# Antibody Fv variants against a bacterial YlxP-like protein

The target is a YlxP-like protein from bacteria.

Target sequence: MVVGILTVKLGIPGARSLKEKRKVVRSVKDRVKAKFNASIAEVANHDLHQTATLGVSVVSADAPHADSQLQKILSLINETALVSHVSTELLNINER

Starting Fv: VH: QITLKESGPTLVKPTQTLTLTCTFSGFNFATDGSPLSWIRQPPGKALEWLASIINYWKPVYNPSLKSRLTVTKDTSKNQVVLTMTNMDPVDTATYYCARSENWAFFYWGQGTLVTVSS VL: DIQMTQSPSSLSTSVGDRVTITCRASQDIGGFFAWYQQKPGKAPKLLIYDASTLHSGVASRFSGSGSGTDFTFTISSLQPEDVATYFCQQGADAHFTFGQGTKLEIK

Structure prediction before any mutation:
């Protein structure tokens, strides 16, 4: 079993308040959840109105498939918001 | 320690294709997707951003130069390669490889001067 | 594309003087903005990112301010080693753009 983890730092230059930022973050989350079986949440920078850090996780039988899903999710996020930094990790979790 | 180094020809004839290689170290490209970029500077002139690449992403190119630019990566060699077609004397510049964080360029290579002349 | 208009294009002043350089963006870029120093024959050096955050290892006499469209860079007391070209950069649209630069000299 492979767990794919994606951390994405987003810029939202047009957001002038936390309310405006939350609308953009919600749109990104909804678009990802509509197309992918993934968990997604804002994990840092909650108090910044122009910056959000999102965490994404996917589960797959193998690393190539998990990696392919993370790449597609990142591409979708980049269509919606300005991406600054991306971090990925693939965790291979086998039964004991 | 993050390092970046540009390599390739220093002299190119008009109409030829330029190929430059950025060799990097000090970070794991497979897990650290901070963008790597190509930026050039003609002698005595402003910096011009050419292209950026993130580990999982198709490259982003300067729209005014997009038809001439290709950026590829080779993660096994820790390299990013710039190809620029149909070189002209106005393309004479120092070419830099840079790594961005927080939408700014924190790390720069030393640059390589490419002269385009007959 | 977002254009960055930098002013002045050159500046000649004395050691110890306060230096002010401005940069204007053609549209609102928030705080997605940086300042660089470049000496002849050298790569640019990042001084300030996020409009006002001083990069690690940069002298405290350098500062930046602004948001949106108007940005200001200040050297509180000019030192001889500050002779360089300074330029701004925006990062709000993934198509990074740089100002034309300000050449700073000592009288």
């Amino acid at each position: 079993m492979v767990v794919g983890i994606l951390t994405v730092k987003l810029g939202i230059p047009g957001a002038r308040s936390l309310k405006e930022k939350r609308k953009v973050v919600r749109s990104v989350k909804d678009r990802v959840k509509a197309k992918f079986n993934a968990s997604i949440a804002e994990v840092a920078n909650h108090d910044l109105h122009q910056t959000a850090t999102l965490g994404v996780s996917v589960v797959s039988a193998d690393a190539p498939h998990a990696d392919s899903q993370l790449q597609k999710i990142l591409s979708l996020i980049n269509e919606t918001a300005l991406v600054s930094h991306v971090s990925t990790e693939l965790l291979n979790i086998n039964e004991r | 320690q993050i390092t970046l180094k540009e390599s390739g020809p220093t002299l190119v004839k008009p109409t030829q294709t330029l190929t430059l290689t950025c060799t990097f170290s000090g970070f794991n490209f497979a897990t650290d997707g901070s963008p790597l970029s190509w930026i050039r500077q003609p002698p005595g002139k402003a910096l011009e951003w050419l292209a950026s690449i993130i580990n999982y992403w198709k490259p982003v190119y300067n729209p005014s130069l997009k038809s001439r630019l290709t950026v590829t990566k080779d993660t096994s060699k820790n390299q990013v390669v710039l190809t620029m077609t149909n070189m002209d004397p106005v393309d004479t510049a120092t070419y830099y490889c840079a790594r961005s964080e927080n939408w700014a360029f924190f790390y720069w290579g030393q640059g390589t001067l490419v002269t385009v002349s007959s | 594309d977002i254009q960055m208009t930098q002013s002045p294009s050159s500046l000649s002043t004395s050691v110890g003087d306060r230096v002010t350089i401005t940069c204007r963006a053609s549209q609102d870029i928030g705080g997605f903005f940086a300042w660089y120093q470049q000496k002849p024959g050298k790569a640019p050096k990042l001084l300030i990112y996020d409009a006002s955050t001083l990069h690690s290892g940069v002298a405290s006499r350098f500062s930046g301010s602004g948001s949106g469209t108007d940005f200001t860079f200040t050297i509180s007391s000019l030192q001889p080693e500050d002779v360089a070209t300074y330029f701004c950069q925006q990062g709000a649209d993934a198509h990074f753009t740089f100002g034309q630069g300000t050449k700073l000299e000592i009288k």

All structures and binding outcomes here are in silico predictions, based on a model's assessment of the interface rather than on measurement.

## 1. H:Ala30→Pro and L:Ile29→Tyr

With H:Ala30→Pro and L:Ile29→Tyr, predicted affinity falls. (H: and L: mark the heavy and light chains, target residues have no prefix, and numbering is sequential along each chain.) H:Ala30 only grazes Thr88, and L:Ile29 has no steady partner on the target. The mutant cannot be placed reliably, so contacts do not explain the loss. The starting Fv remains the working design.

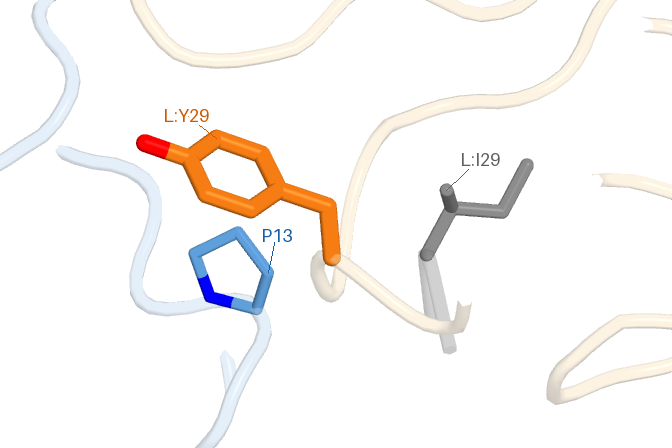
L:Ile29→Tyr near Pro13, overlaid on the earlier pose, with the old side chain gray, the new one orange and the target blue. Only one of the repeated predictions is pictured each time, with dashes for its possible hydrogen bonds; a bond that most other predictions lack is treated as absent in the text.

## 2. H:Asn102→Asp and H:Trp103→Tyr

The mutant carrying H:Asn102→Asp and H:Trp103→Tyr scores below the working design. In CDR-H3, H:Asn102 hydrogen-bonds to Lys9 and, through its backbone, to Ser84, while H:Trp103 lies against the strand residues Leu10, Gly11, Leu82 and Ser84. The new contacts are uncertain, and neither edit can be blamed alone.

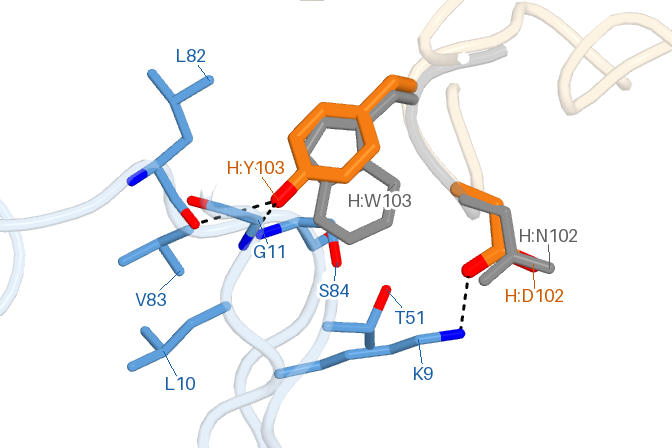
H:Asn102→Asp and H:Trp103→Tyr beside Lys9, Leu10, Gly11, Leu82 and Ser84.

## 3. L:Ala92→Val

Computed binding goes down with L:Ala92→Val. The alanine, in CDR-L3, rests against Pro13 in a target loop. A branched side chain may crowd this spot, though the model gives no dependable pose to confirm it.

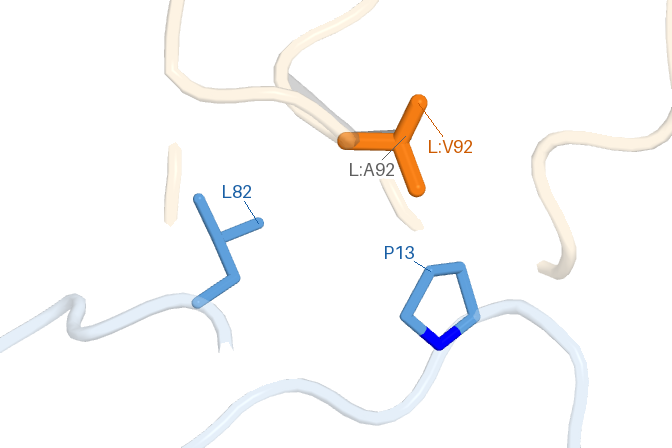
L:Ala92→Val with Pro13 and Leu82.

## 4. H:Trp103→Ser

When H:Trp103→Ser is made alone, predicted affinity falls. The mutant's placement is unresolved, but serine is probably too small to cover the strand surface around Gly11 and Leu82 as the indole ring does.

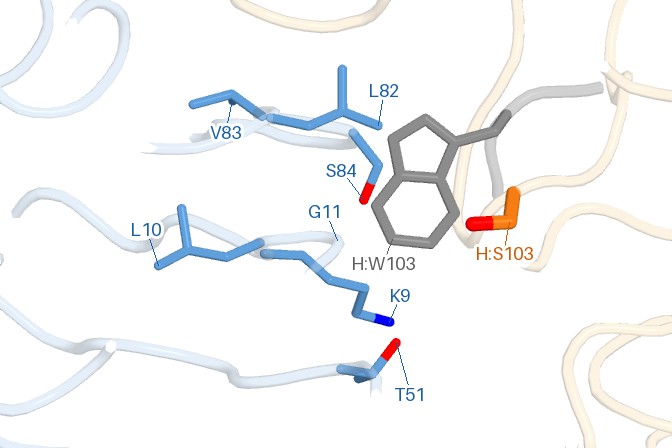
H:Trp103→Ser facing Leu10, Gly11, Leu82 and Ser84.

## 5. H:Trp57→Glu and H:Trp103→His

Together, H:Trp57→Glu and H:Trp103→His leave predicted affinity about level, and neither is kept. H:Trp57, in CDR-H2, touches the helix residue Asn78, and H:Trp103 covers the strands. Histidine at least retains a flat ring, but without a trustworthy pose it is unclear why losing both tryptophans is tolerated.

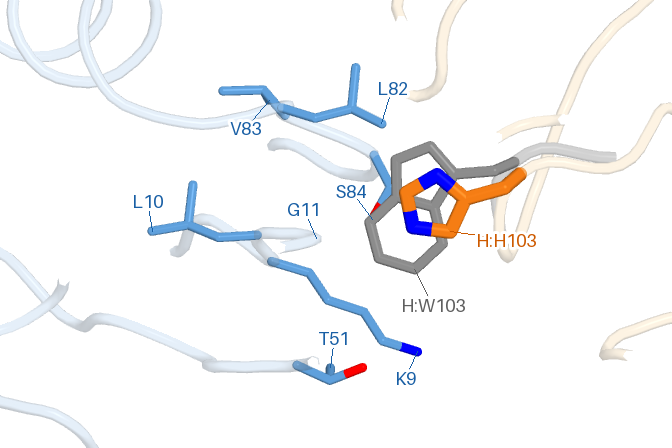
H:Trp103→His beside Leu10, Gly11, Leu82 and Ser84.

## 6. H:Asn102→Ser

The H:Asn102→Ser mutant scores below the working design. Serine is shorter than asparagine and may fail to reach Lys9 for a hydrogen bond. This remains an inference, since the mutant settles into no clear binding mode.

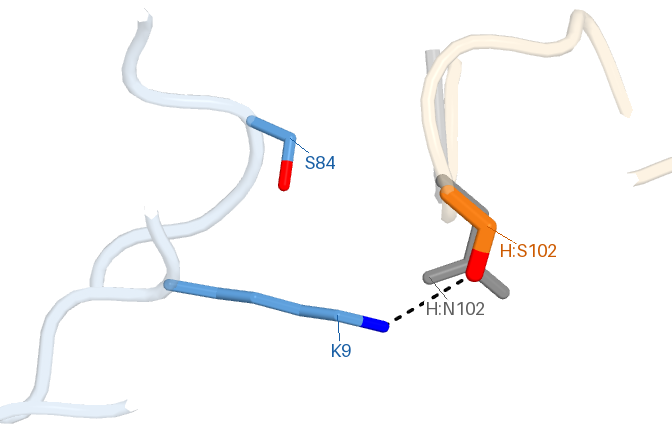
H:Asn102→Ser with Lys9 and Ser84.

## 7. H:Trp103→Asn

With H:Trp103→Asn, computed binding goes down, so the working design is still the starting Fv. The new contacts cannot be assigned. Like serine, asparagine is small and polar, and is probably a poor substitute for a ring lying across Gly11 and Leu82.

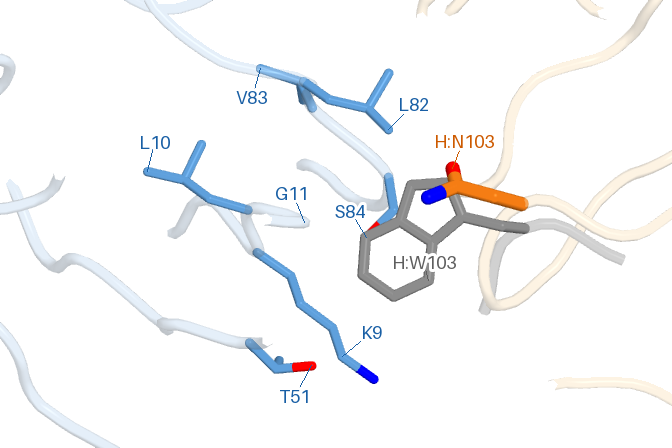
H:Trp103→Asn near Leu10, Gly11, Leu82 and Ser84.

## 8. H:Ser34→Tyr

Predicted affinity rises with H:Ser34→Tyr, and this mutant becomes the working design. The serine, in CDR-H1, hydrogen-bonds to His85 on a target strand, whereas tyrosine packs against that histidine. Broad contact with a ring seems to be worth more here than the small polar link it replaces.

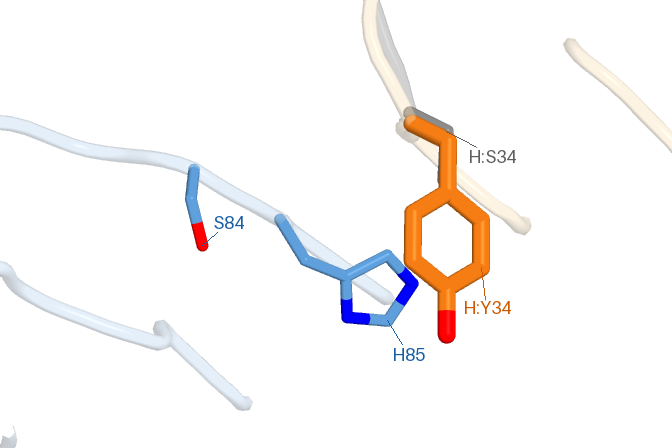
H:Ser34→Tyr beside Ser84 and His85.

## 9. L:Ala94→Arg

The L:Ala94→Arg mutant scores far above the working design and replaces it. Alanine at this CDR-L3 position makes no lasting contact. Arginine reaches the backbone of Asn78 and Ala81 with hydrogen bonds and lies along Leu82. Carbonyls left exposed at the end of a helix suit a positively charged donor, which plausibly explains the large gain.

Elsewhere, H:Tyr56 gains contact with Val86 and the H:Asn102 backbone bonds to Ser84, while hydrogen bonds from H:Asp32 to His85 and from H:Tyr56 to Asp67 disappear.

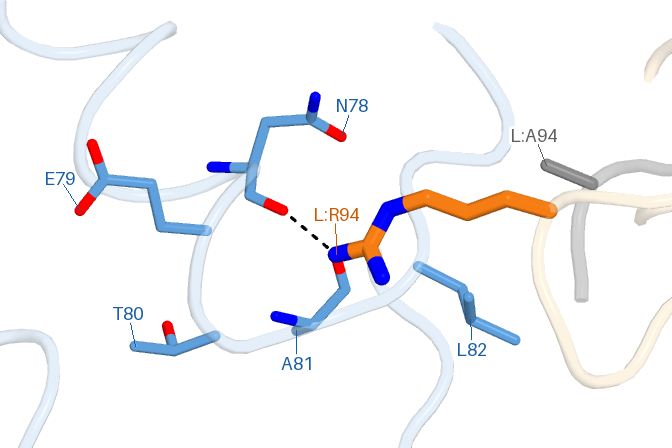
L:Ala94→Arg with Asn78, Glu79, Thr80, Ala81 and Leu82.

## 10. H:Trp57→Tyr

Computed binding is essentially unchanged by H:Trp57→Tyr, which is not carried forward. In the working design, tryptophan now touches Leu74, Ser75, Asn78 and Val83. Tyrosine keeps only Leu74 and Asn78, suggesting that the full bulk of the indole is dispensable.

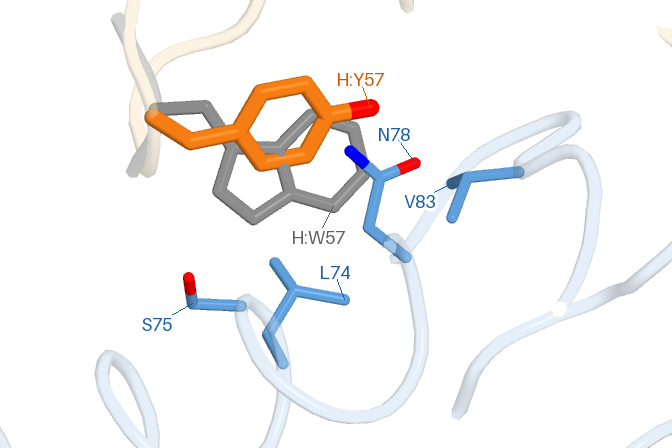
H:Trp57→Tyr among Leu74, Ser75, Asn78 and Val83.

## 11. H:Tyr34→Asp

With H:Tyr34→Asp, predicted affinity falls sharply. Aspartate still touches His85 and even adds a hydrogen bond to it, so the contacts alone do not account for the drop. Losing the ring and partly burying a charge are likely costs. Both serine and aspartate bond to His85, yet both fare worse than tyrosine.

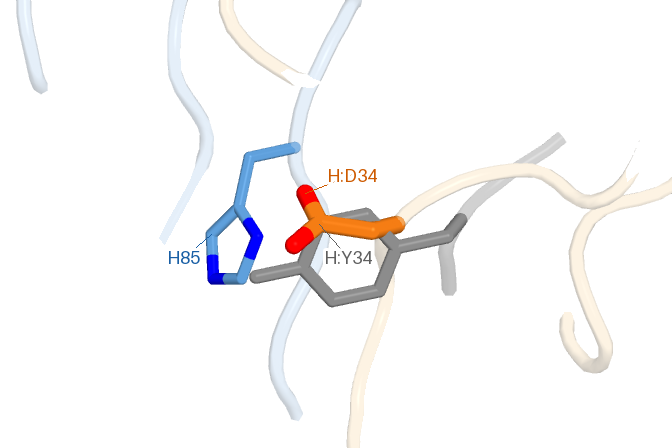
H:Tyr34→Asp next to His85.

## 12. H:Ile54→Trp and L:Phe32→His

The pair H:Ile54→Trp and L:Phe32→His scores below the working design. In CDR-H2, tryptophan turns a glancing contact with Val86 into packing and bonds to the Ser84 backbone. In CDR-L1, phenylalanine covers Gly11, Ile12, Pro13 and Gln50, but histidine keeps only Gln50, adding a bond to its backbone.

Nearby, H:Thr31 and H:Tyr56 lose their bonds to Thr88 and H:Trp57 leaves Val83, although bonds form to His85 and Asp67. Either the uncovered loop or this heavy-chain rearrangement could be responsible.

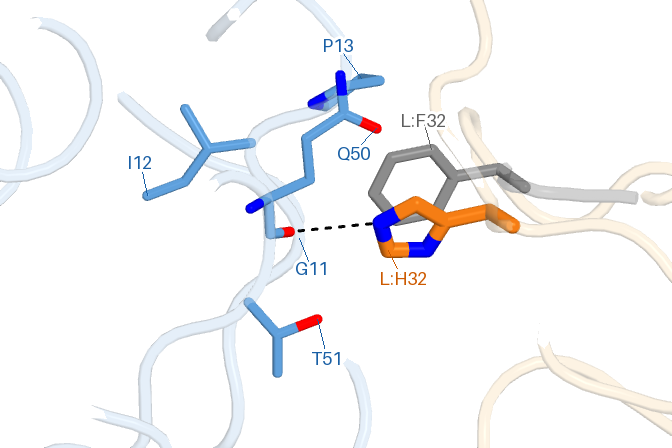
L:Phe32→His with Gly11, Ile12, Pro13 and Gln50.

## 13. H:Trp57→Leu

Computed binding goes up with H:Trp57→Leu, and the edit joins the working design. Leucine meets the same residues as tryptophan: Leu74, Ser75, Asn78 and Val83. Around it, H:Asp32 regains its bond to His85, H:Pro35 meets Ser84 and H:Ile54 meets His85. In exchange, H:Tyr56 leaves Val86, H:Trp103 leaves Lys9, and H:Asn102 loses its backbone bond to Ser84. The smaller hydrophobic side chain may fill the same niche while letting neighboring residues sit better against the strand.

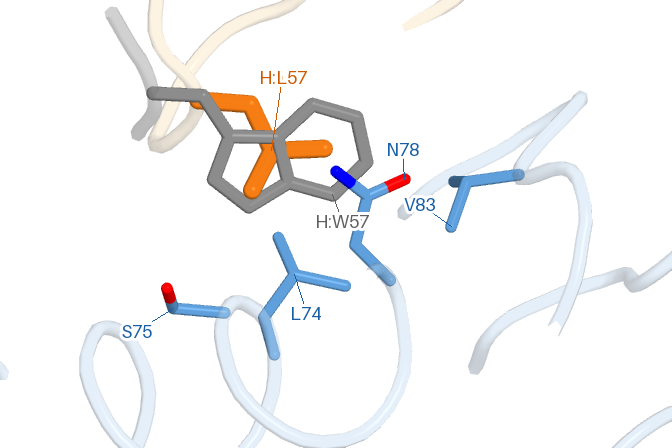
H:Trp57→Leu among Leu74, Ser75, Asn78 and Val83.

## 14. H:Gly33→Leu and H:Trp103→Ile

Combining H:Gly33→Leu with H:Trp103→Ile gives a mutant that scores far below the working design. Leucine preserves the main-chain hydrogen bond between CDR-H1 and Val86 and adds packing there. Isoleucine gives up the tryptophan's strand contacts and merely brushes Leu82. H:Pro35, H:Ile54 and H:Tyr56 also lose their packing against Ser84, His85 and Asp67, respectively. The uncovered strand surface is a plausible cause, but the bulky leucine may contribute too.

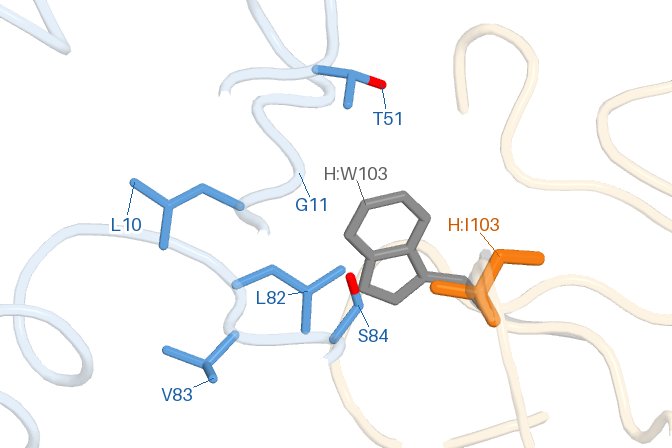
H:Trp103→Ile near Leu10, Gly11, Leu82 and Ser84.

## 15. L:Gly30→Tyr

Predicted affinity holds roughly steady with L:Gly30→Tyr, so glycine stays. Where this CDR-L1 glycine scarcely reaches Gln50, tyrosine lies against Pro13, Gly14 and Arg16, and the H:Thr31 backbone gains a bond to Ser87. However, L:Arg94 loses a hydrogen bond and packing at Asn78, which may offset the added surface.

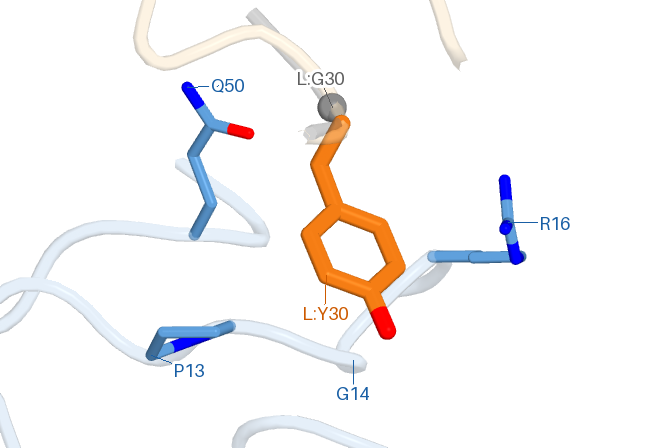
L:Gly30→Tyr with Pro13, Gly14, Arg16 and Gln50.

## 16. H:Gly33→Ser and H:Trp103→Phe

With H:Gly33→Ser and H:Trp103→Phe, predicted affinity rises, and both edits are kept. Serine maintains the main-chain bond to Val86. Phenylalanine still covers Gly11, Leu82 and Ser84, trading Leu10 for Val83. A compact nonpolar ring appears to suit this surface, although no mutant separates its effect from that of the serine.

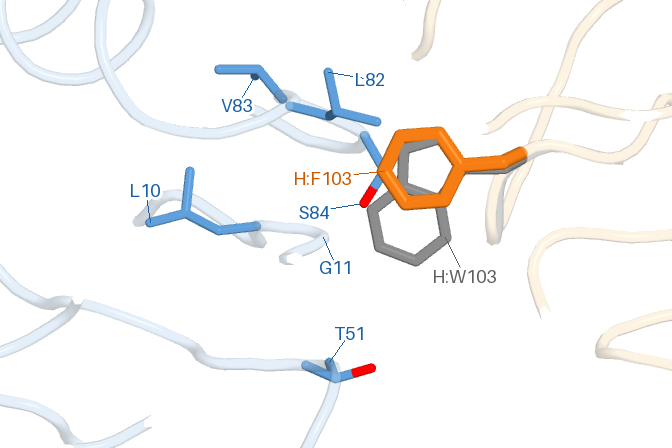
H:Trp103→Phe beside Leu10, Gly11, Leu82, Val83 and Ser84.

## What the target asks of a binder

Mutant 16 is the best of the series, with a confidently modelled interface and predicted affinity far above that of the starting Fv. It carries H:Gly33→Ser, H:Ser34→Tyr, H:Trp57→Leu, H:Trp103→Phe and L:Ala94→Arg.

Final Fv: VH: QITLKESGPTLVKPTQTLTLTCTFSGFNFATDSYPLSWIRQPPGKALEWLASIINYLKPVYNPSLKSRLTVTKDTSKNQVVLTMTNMDPVDTATYYCARSENFAFFYWGQGTLVTVSS VL: DIQMTQSPSSLSTSVGDRVTITCRASQDIGGFFAWYQQKPGKAPKLLIYDASTLHSGVASRFSGSGSGTDFTFTISSLQPEDVATYFCQQGADRHFTFGQGTKLEIK

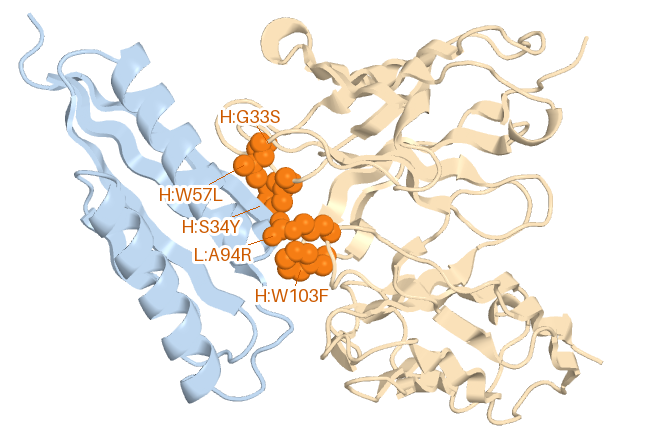
The final complex, with the target pale blue, the binder pale orange and side chains that differ from the start as orange spheres.

The predictions favor a binder whose CDR-H1 backbone pairs with the target strand, H:Thr31 with Thr88 and a small residue at H:33 with Val86. Around this pairing they favor an aromatic ring at H:34 against His85, a medium-sized hydrophobic side chain at H:57 between the helix and Val83, and a flat nonpolar ring at H:103 over Gly11 and Leu82. The largest predicted gain from one edit comes from a long, positively charged donor at L:94, reaching the backbone at the helix end.

The modelled interface also rests on H:Tyr56 along the helix, H:Asn102 at Lys9, and L:Phe32 over the Pro13 loop and Gln50.

The predictions disfavor serine or aspartate at H:34, serine or asparagine at H:103, serine at H:102 and valine at L:92. Isoleucine at H:103 and histidine at L:32 are also suspect, though each is seen only alongside another edit. On this target, an extra hydrogen bond or a larger side chain does not by itself raise computed binding, particularly when existing packing is given up in return.